The binder covered a patch of the tail fiber protein made mostly of strands, with loops and a little helix around them. Hydrophobic side chains lay there alongside polar and acidic ones.

Target sequence: MDLSTLDTSELANQGALLELRDPAGNPVLQEDGSPVTLILLGEDSDVVTQINNRNANQFLRGTSGSGQSVTAEMSRTNEINKFAAATVAWSGIVVDGEEVPFSTDAAKGLYRRFPWIRDQVRAFIGDRANFTKASRKS

Starting minibinder, 79 residues: SRAEARAEAREAFKSALKARKGEPEEIDVNMFFSLVEQIAKSEEPDKAVSILVNILAARGYDISKEDLSRIVSFLRENQ

Predicted complex (target, then binder):
């Protein structure tokens, strides 16, 4: 096996499609029956790696006394900002009767308001299998 | 009209997609075009265009970044 075909950083940068499910596990569908989707970058991507390093450095500075301690609220906000930065596009997001165009700020709001979406994004980004060719094929 | 522009963009998208020999899986063209429309409404479409090209390639469909960017620009100008 040529290990370069499993370069998870390169695969994570290429992005992958998450088809959203509701809390009961059923597909969330647009009015035309097509799935509601998000395009996401993986944990090993350049974007997410940079954010993880920044968040880790913030934590280390807090424990060494050279910066502010990281609170649970700050950690949650950091995670929401990370997932928003890892979101590239979406389709079919309707909130309060209005279609929501994609933007990073809109993604932060979505993930803050709907923990069940945020949980799916976390699981998707963190699972390298979602960014392999075999996963995309199925 | 907006409806006519959308229909033209959808046909342009379908024509620009090129199925690779061997293993292209059937894709939901309506779903992917909906992503193209949302990318056209976004603040920074160029990054999303590049990523969508990669996602389609992984599913056995080639589309040039230039063709997809032109379709996105056309949709942006006709909204």
């Amino acid at each position: 096996m040529d290990l370069s075909t499993l370069d998870t950083s390169e695969l994570a940068n290429q992005g992958a499609l998450l088809e959203l499910r509701d809390p009961a596990g059923n597909p969330v569908l647009q009015e035309d029956g097509s799935p509601v989707t998000l395009i996401l970058l993986g944990e090993d991507s350049d974007v997410v790696t940079q954010i993880n390093n920044r968040n880790a450095n913030q934590f280390l500075r807090g424990t060494s006394g050279s910066g502010q301690s990281v609170t649970a609220e700050m950690s949650r906000t950091n995670e929401i900002n990370k997932f928003a930065a890892a979101t590239v596009a979406w389709s079919g997001i309707v909130v309060d009767g209005e279609e929501v165009p994609f933007s990073t700020d809109a993604a932060k709001g979505l993930y803050r308001r709907f923990p069940w979406i945020r949980d799916q994004v976390r699981a998707f980004i963190g699972d390298r299998a979602n960014f392999t060719k075999a996963s995309r094929k199925s | 009209s907006r409806a006519e522009a959308r229909a033209e963009a959808r046909e342009a998208f379908k024509s620009a997609l090129k199925a690779r020999k061997g293993e292209p899986e059937e894709i939901d063209v309506n779903m992917f075009f909906s992503l193209v429309e949302q990318i056209a409404k976004s603040e920074e479409p160029d990054k999303a265009v590049s990523i969508l090209v990669n996602i389609l390639a992984a599913r056995g469909y080639d589309i040039s970044k230039e063709d997809l960017s032109r379709i996105v620009s056309f949709l942006r100008e006709n909204q």

At the start, the binder's second helix laid Met31, Leu35 and Ile39 against the strands, while its third helix contributed Ile51, Asn54 and Ile55. All structures and binding effects here are model predictions, and experiments might show something different. Each step tested a mutation on the best design so far, called the working design.

## Step 1: p.Asn30Lys

Judged against the starting design, the p.Asn30Lys variant had a firmer predicted hold on the target. Asn30, in helix 2, had only grazed target Asp32, whereas lysine rested against it, plausibly helped by its length and positive charge. Binder Ile27 also met target Ser34, and binder Arg59 formed a salt bridge with target Glu19. The mutation was kept.

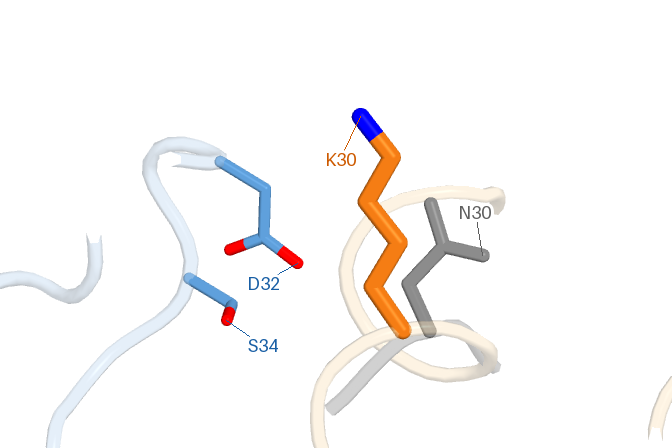
The p.Asn30Lys site, with the old side chain in gray, the new one in orange, and target Asp32 and Ser34 in blue. Only one of the repeated predictions is pictured each time, with dashes for its possible hydrogen bonds; the text follows the consensus of the predictions, so the two can differ.

## Step 2: p.Leu35Tyr

With p.Leu35Tyr, predicted binding went down. Leu35, in helix 2, had nestled against target Ile39, Trp90 and Ser91. Tyrosine retained these, reached target Leu17 and Ala89, and hydrogen-bonded to target Thr37 and the Ser91 backbone. However, among other rearrangements, binder Met31 lost target Leu17 and Pro35. The larger ring may have cost its neighbors more than it added, and leucine stayed.

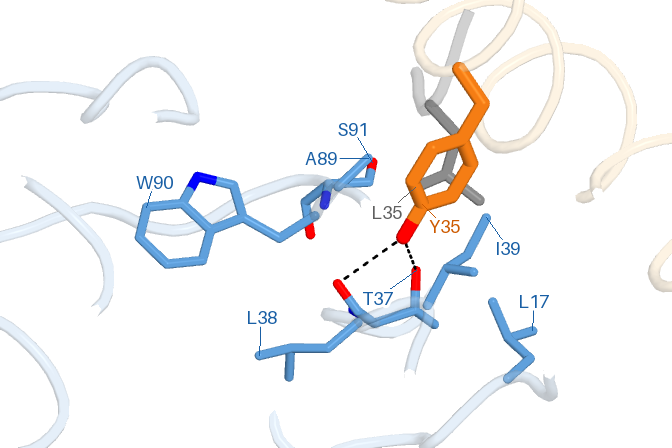
The p.Leu35Tyr site among target Leu17, Thr37, Ile39, Ala89, Trp90 and Ser91.

## Step 3: p.Glu44Gln

The binder was modified through p.Glu44Gln, and its modelled affinity rose. Neither side chain at this loop position made a lasting target contact, so contacts do not explain the gain. Removing a negative charge might have eased longer-range repulsion from the target's acidic residues. Gln44 joined Lys30 in the working design.

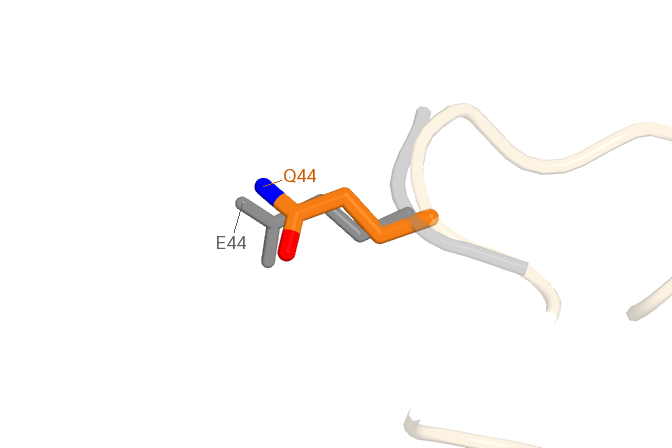
The p.Glu44Gln site, with no target residue near enough to draw.

## Step 4: p.Arg59Met

With p.Arg59Met installed, the design was predicted to be an inferior binder. This helix 3 position traded its salt bridge to target Glu19 for contact with target Leu17, while binder Phe32 lost its own contact with that leucine. Hydrophobic packing apparently could not replace the charge pair, and arginine was retained.

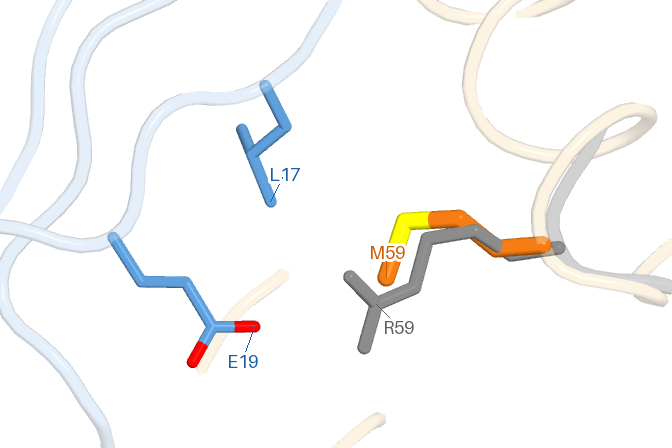
The p.Arg59Met site beside target Leu17 and Glu19.

## Step 5: p.Lys47Arg

Computed binding for p.Lys47Arg was essentially unaltered. Lys47, in helix 3, had no consistent partner, and arginine only brushed target Leu41, Val47, Ala85 and Val88. Such glancing contact probably buried too little surface to matter. The mutation was not kept.

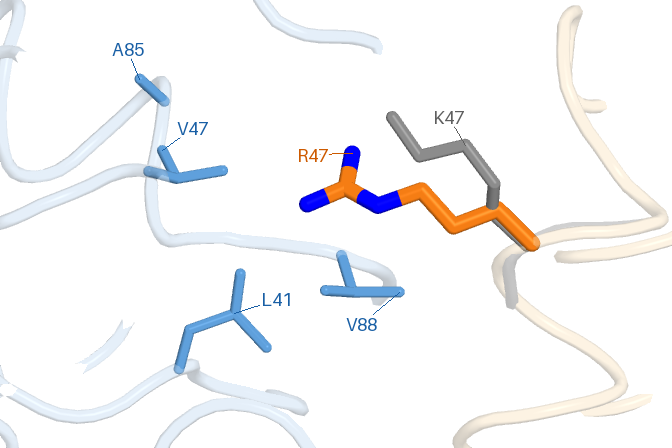
The p.Lys47Arg site with target Leu41, Val47, Ala85 and Val88.

## Step 6: p.Ile51Val

Applied to the working design, p.Ile51Val was roughly neutral for predicted binding. Both side chains reached from helix 3 to target Val88, suggesting that isoleucine's extra carbon was dispensable. Ile51 remained.

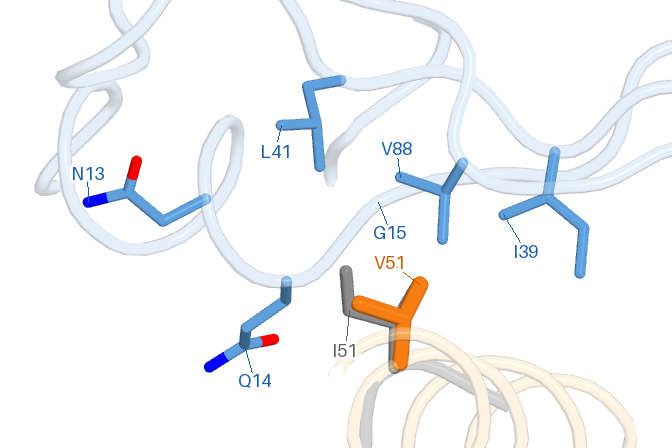
The p.Ile51Val site with target residues including Gln14, Ile39, Leu41 and Val88.

## Step 7: p.Ile55Leu

Compared with the working design, the p.Ile55Leu variant had a looser modelled hold. Ile55, in helix 3, had lain against target Gly15, Ala16 and Ile39. Leucine lost the glycine contact, and binder Asn54 came away from target Gln14. Since the two side chains are isomers, the fit probably depended on where the chain branched. Isoleucine stayed.

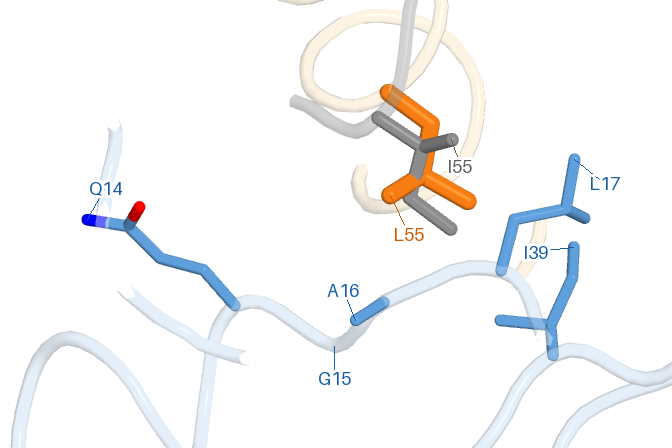
The p.Ile55Leu site facing target Gln14, Gly15, Ala16, Leu17 and Ile39.

## Step 8: p.Arg59Ile

With p.Arg59Ile, predicted binding went down sharply. The salt bridge to target Glu19 disappeared, and isoleucine lay against target Arg136 instead. Both hydrophobic replacements at this position thus pointed to the value of the charge pair. Isoleucine's beta branching, less comfortable in a helix than methionine's unbranched chain, may have added to the cost. The mutation was dropped.

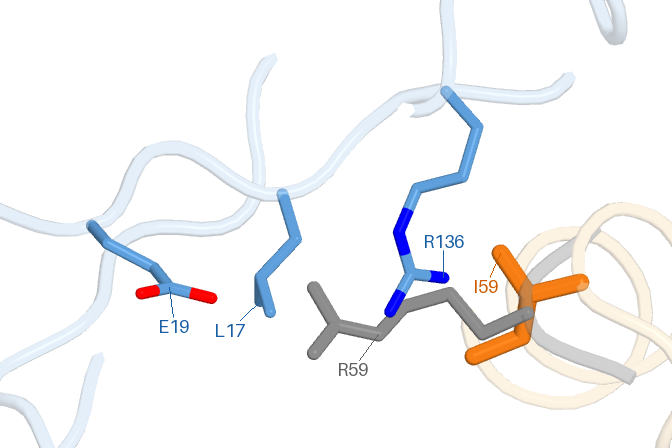
The p.Arg59Ile site with target Leu17, Glu19 and Arg136.

## Step 9: p.Pro45Ala

The binder received p.Pro45Ala, and its expected affinity held about steady. Neither residue, at the start of helix 3, engaged the target consistently. Binder Gln44 gained a hydrogen bond to target Thr104 without evident benefit, and proline remained.

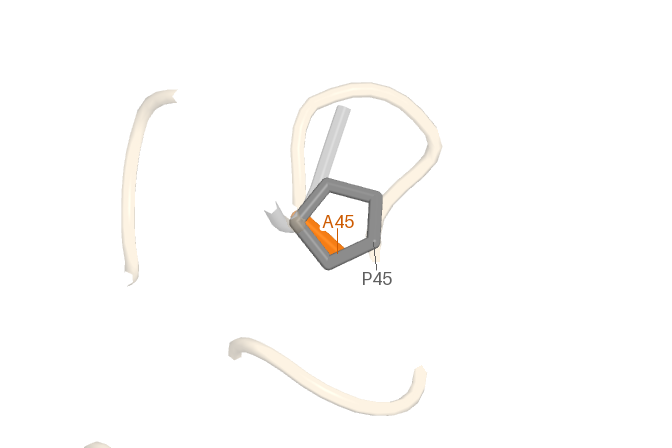
The p.Pro45Ala site, with no target residue within drawing distance.

## Step 10: p.Phe32Arg

Carrying p.Phe32Arg, the design was predicted to be a far inferior binder. In the working design, Phe32 of helix 2 leaned on target Leu17. The arginine variant could not be placed reliably on the target, so its contacts are unknown. A charge at this hydrophobic spot may have upset the interface or the binder's own fold. Phenylalanine was retained.

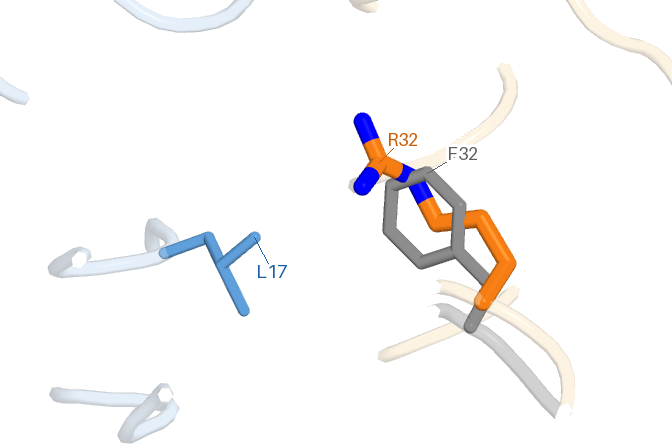
The p.Phe32Arg site with target Leu17.

## Step 11: p.Asn54Tyr

For p.Asn54Tyr, computed binding was much the same. Asparagine and tyrosine both sat against target Gln14 from helix 3, and the larger ring found no new partner. Asn54 stayed.

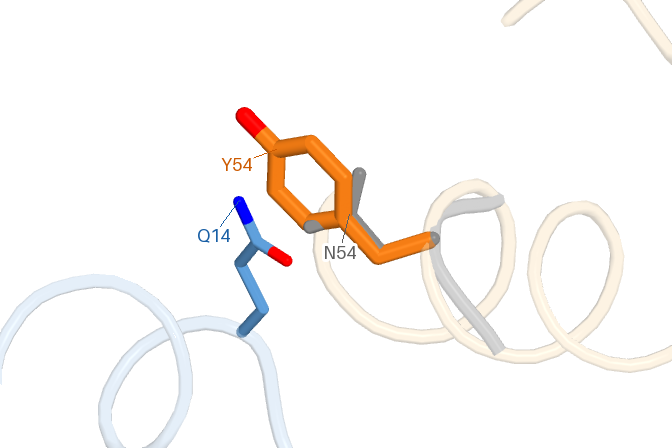
The p.Asn54Tyr site next to target Gln14.

## Step 12: p.Lys30Asn

Applied to the working design, p.Lys30Asn strongly disfavored predicted binding. The restored asparagine had no stable contact with target Asp32. Along the same helix, binder Ile27 lost target Ser34, binder Phe32 lost target Leu17, and binder Ser34 lost its hydrogen bond to target Gln30. This reversal of step 1, now with Gln44 present, suggested that lysine helped seat that whole stretch of helix 2. Lys30 was kept.

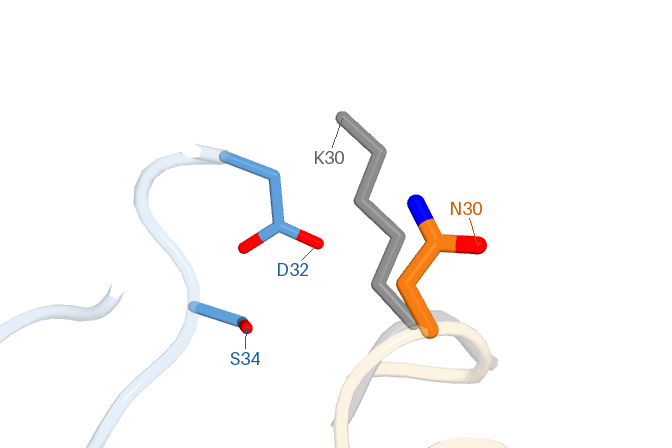
The p.Lys30Asn site with target Asp32 and Ser34.

## Step 13: p.Lys21Glu

The p.Lys21Glu variant's predicted hold was neither clearly firmer nor looser than the working design's. This loop position had no persistent target contact with either charge, which probably explains its tolerance. The mutation was not carried forward.

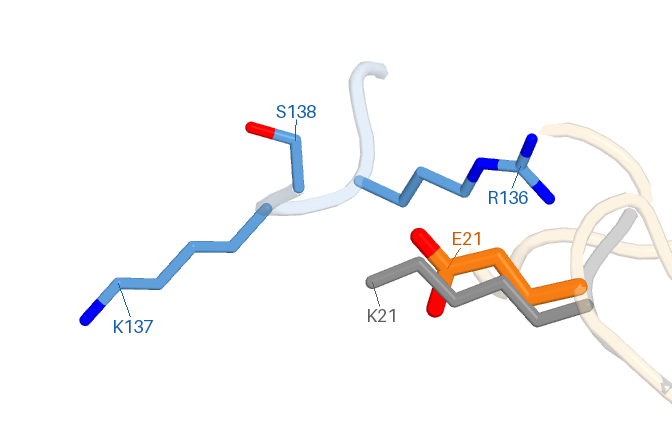
The p.Lys21Glu site with target Arg136, Lys137 and Ser138.

## Step 14: p.Ile27Met

With p.Ile27Met, modelled binding more or less stayed put. Methionine, in helix 2, preserved the contact with target Ser34 and extended to target Gly33, while binder Ala58 met target Ala134. These additions apparently counted for little, and Ile27 remained.

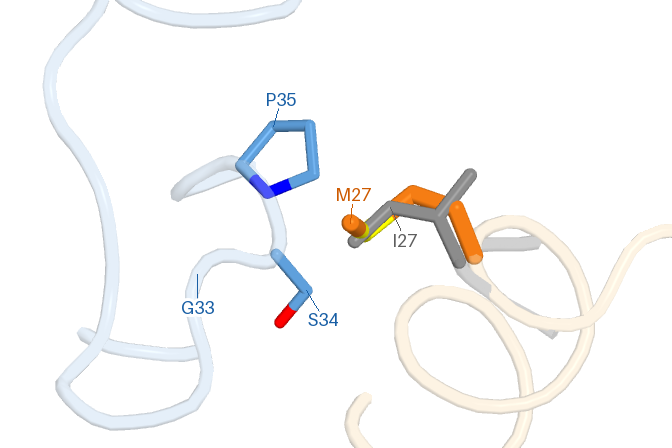
The p.Ile27Met site beside target Gly33, Ser34 and Pro35.

## Step 15: p.Glu8Arg

The binder was altered by p.Glu8Arg, and its predicted affinity held roughly level. Neither residue at this helix 1 position engaged the target. Making the binder more positive overall therefore did not seem sufficient, whatever had helped at position 44. Glu8 stayed.

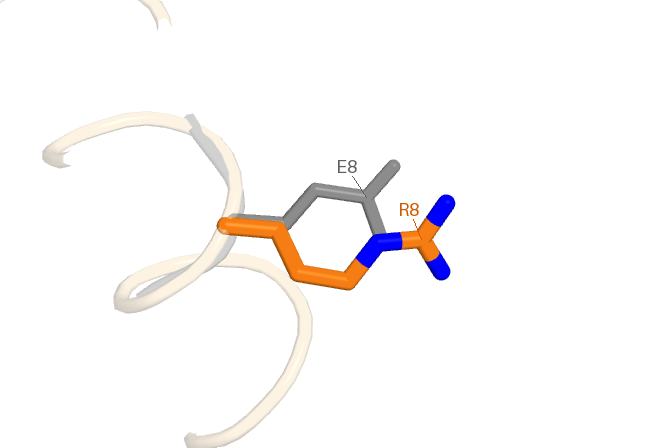
The p.Glu8Arg site, with no target residue close enough to show.

## Step 16: p.Lys21Val

With p.Lys21Val in place, the design was expected to be about an equivalent binder. Valine, like lysine and glutamate in this loop, found no regular partner on the target. The working design was left as it was.

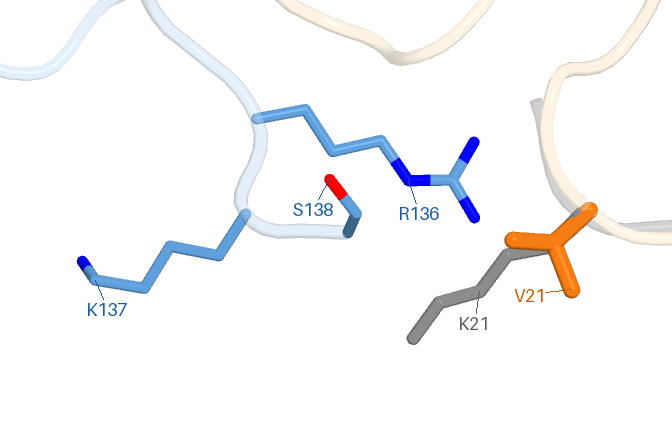
The p.Lys21Val site with target Arg136, Lys137 and Ser138.

## Step 17: p.Ser42Arg

Computed binding for p.Ser42Arg was much weaker. In the working design, this loop serine only skimmed target Phe102. Arginine pressed against target Val88 and Phe102 and hydrogen-bonded to the backbone of target Thr87, and the binder shifted. Binder Gln38 and Ile39 gained contacts, but binder Lys30 lost target Asp32, and binder Met31 and Phe32 both lost target Leu17. Accommodating arginine seems to have pulled the earlier part of helix 2 out of place. Serine was retained.

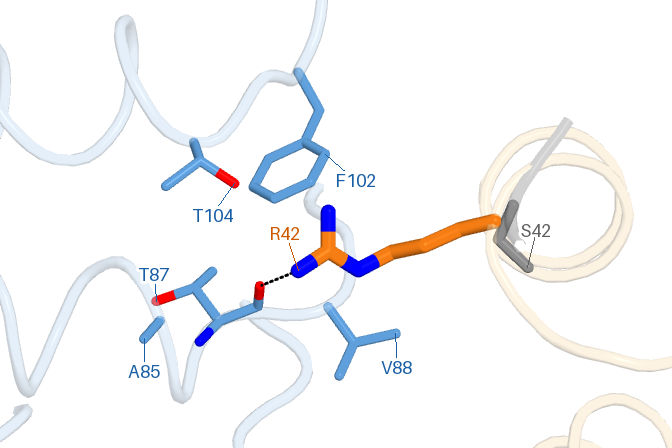
The p.Ser42Arg site, with the old binder overlaid on the new pose, near target Ala85, Thr87, Val88, Phe102 and Thr104.

## The resulting design

The best design overall was p.Asn30Lys+p.Glu44Gln. It was predicted to bind far better than the start, and its interface was modelled with confidence.

Final sequence: SRAEARAEAREAFKSALKARKGEPEEIDVKMFFSLVEQIAKSEQPDKAVSILVNILAARGYDISKEDLSRIVSFLRENQ

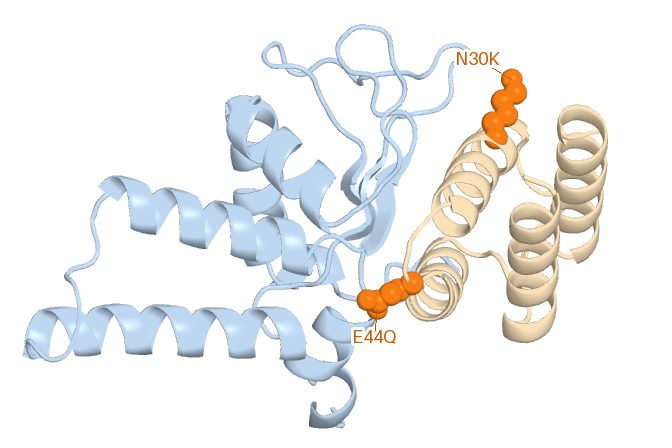
The final complex, with the target in pale blue, the binder in pale orange, and the p.Asn30Lys+p.Glu44Gln side chains as orange spheres.

The predictions favored a closely fitted hydrophobic center. Binder Met31 and Phe32 covered target Leu17, binder Leu35 and Ile55 shared target Ile39, and binder Ile39 met target Ala89. Either isoleucine or valine at binder position 51 served against target Val88. Polar binder Ser34 and Gln38 supplied hydrogen bonds, although they, like binder Met31 and Ile39, were never varied.

Around that center, the predictions favored long, positive side chains facing the target's acids, with binder Lys30 at target Asp32 and binder Arg59 at target Glu19. In the binder's loop, they preferred a small serine over arginine at 42 and neutral glutamine over glutamate at 44. The other changes to avoid were asparagine at 30, arginine at 32, tyrosine at 35, leucine at 55 and hydrophobic residues at 59. New contacts did not improve predicted binding when they came at the expense of those already seating helix 2.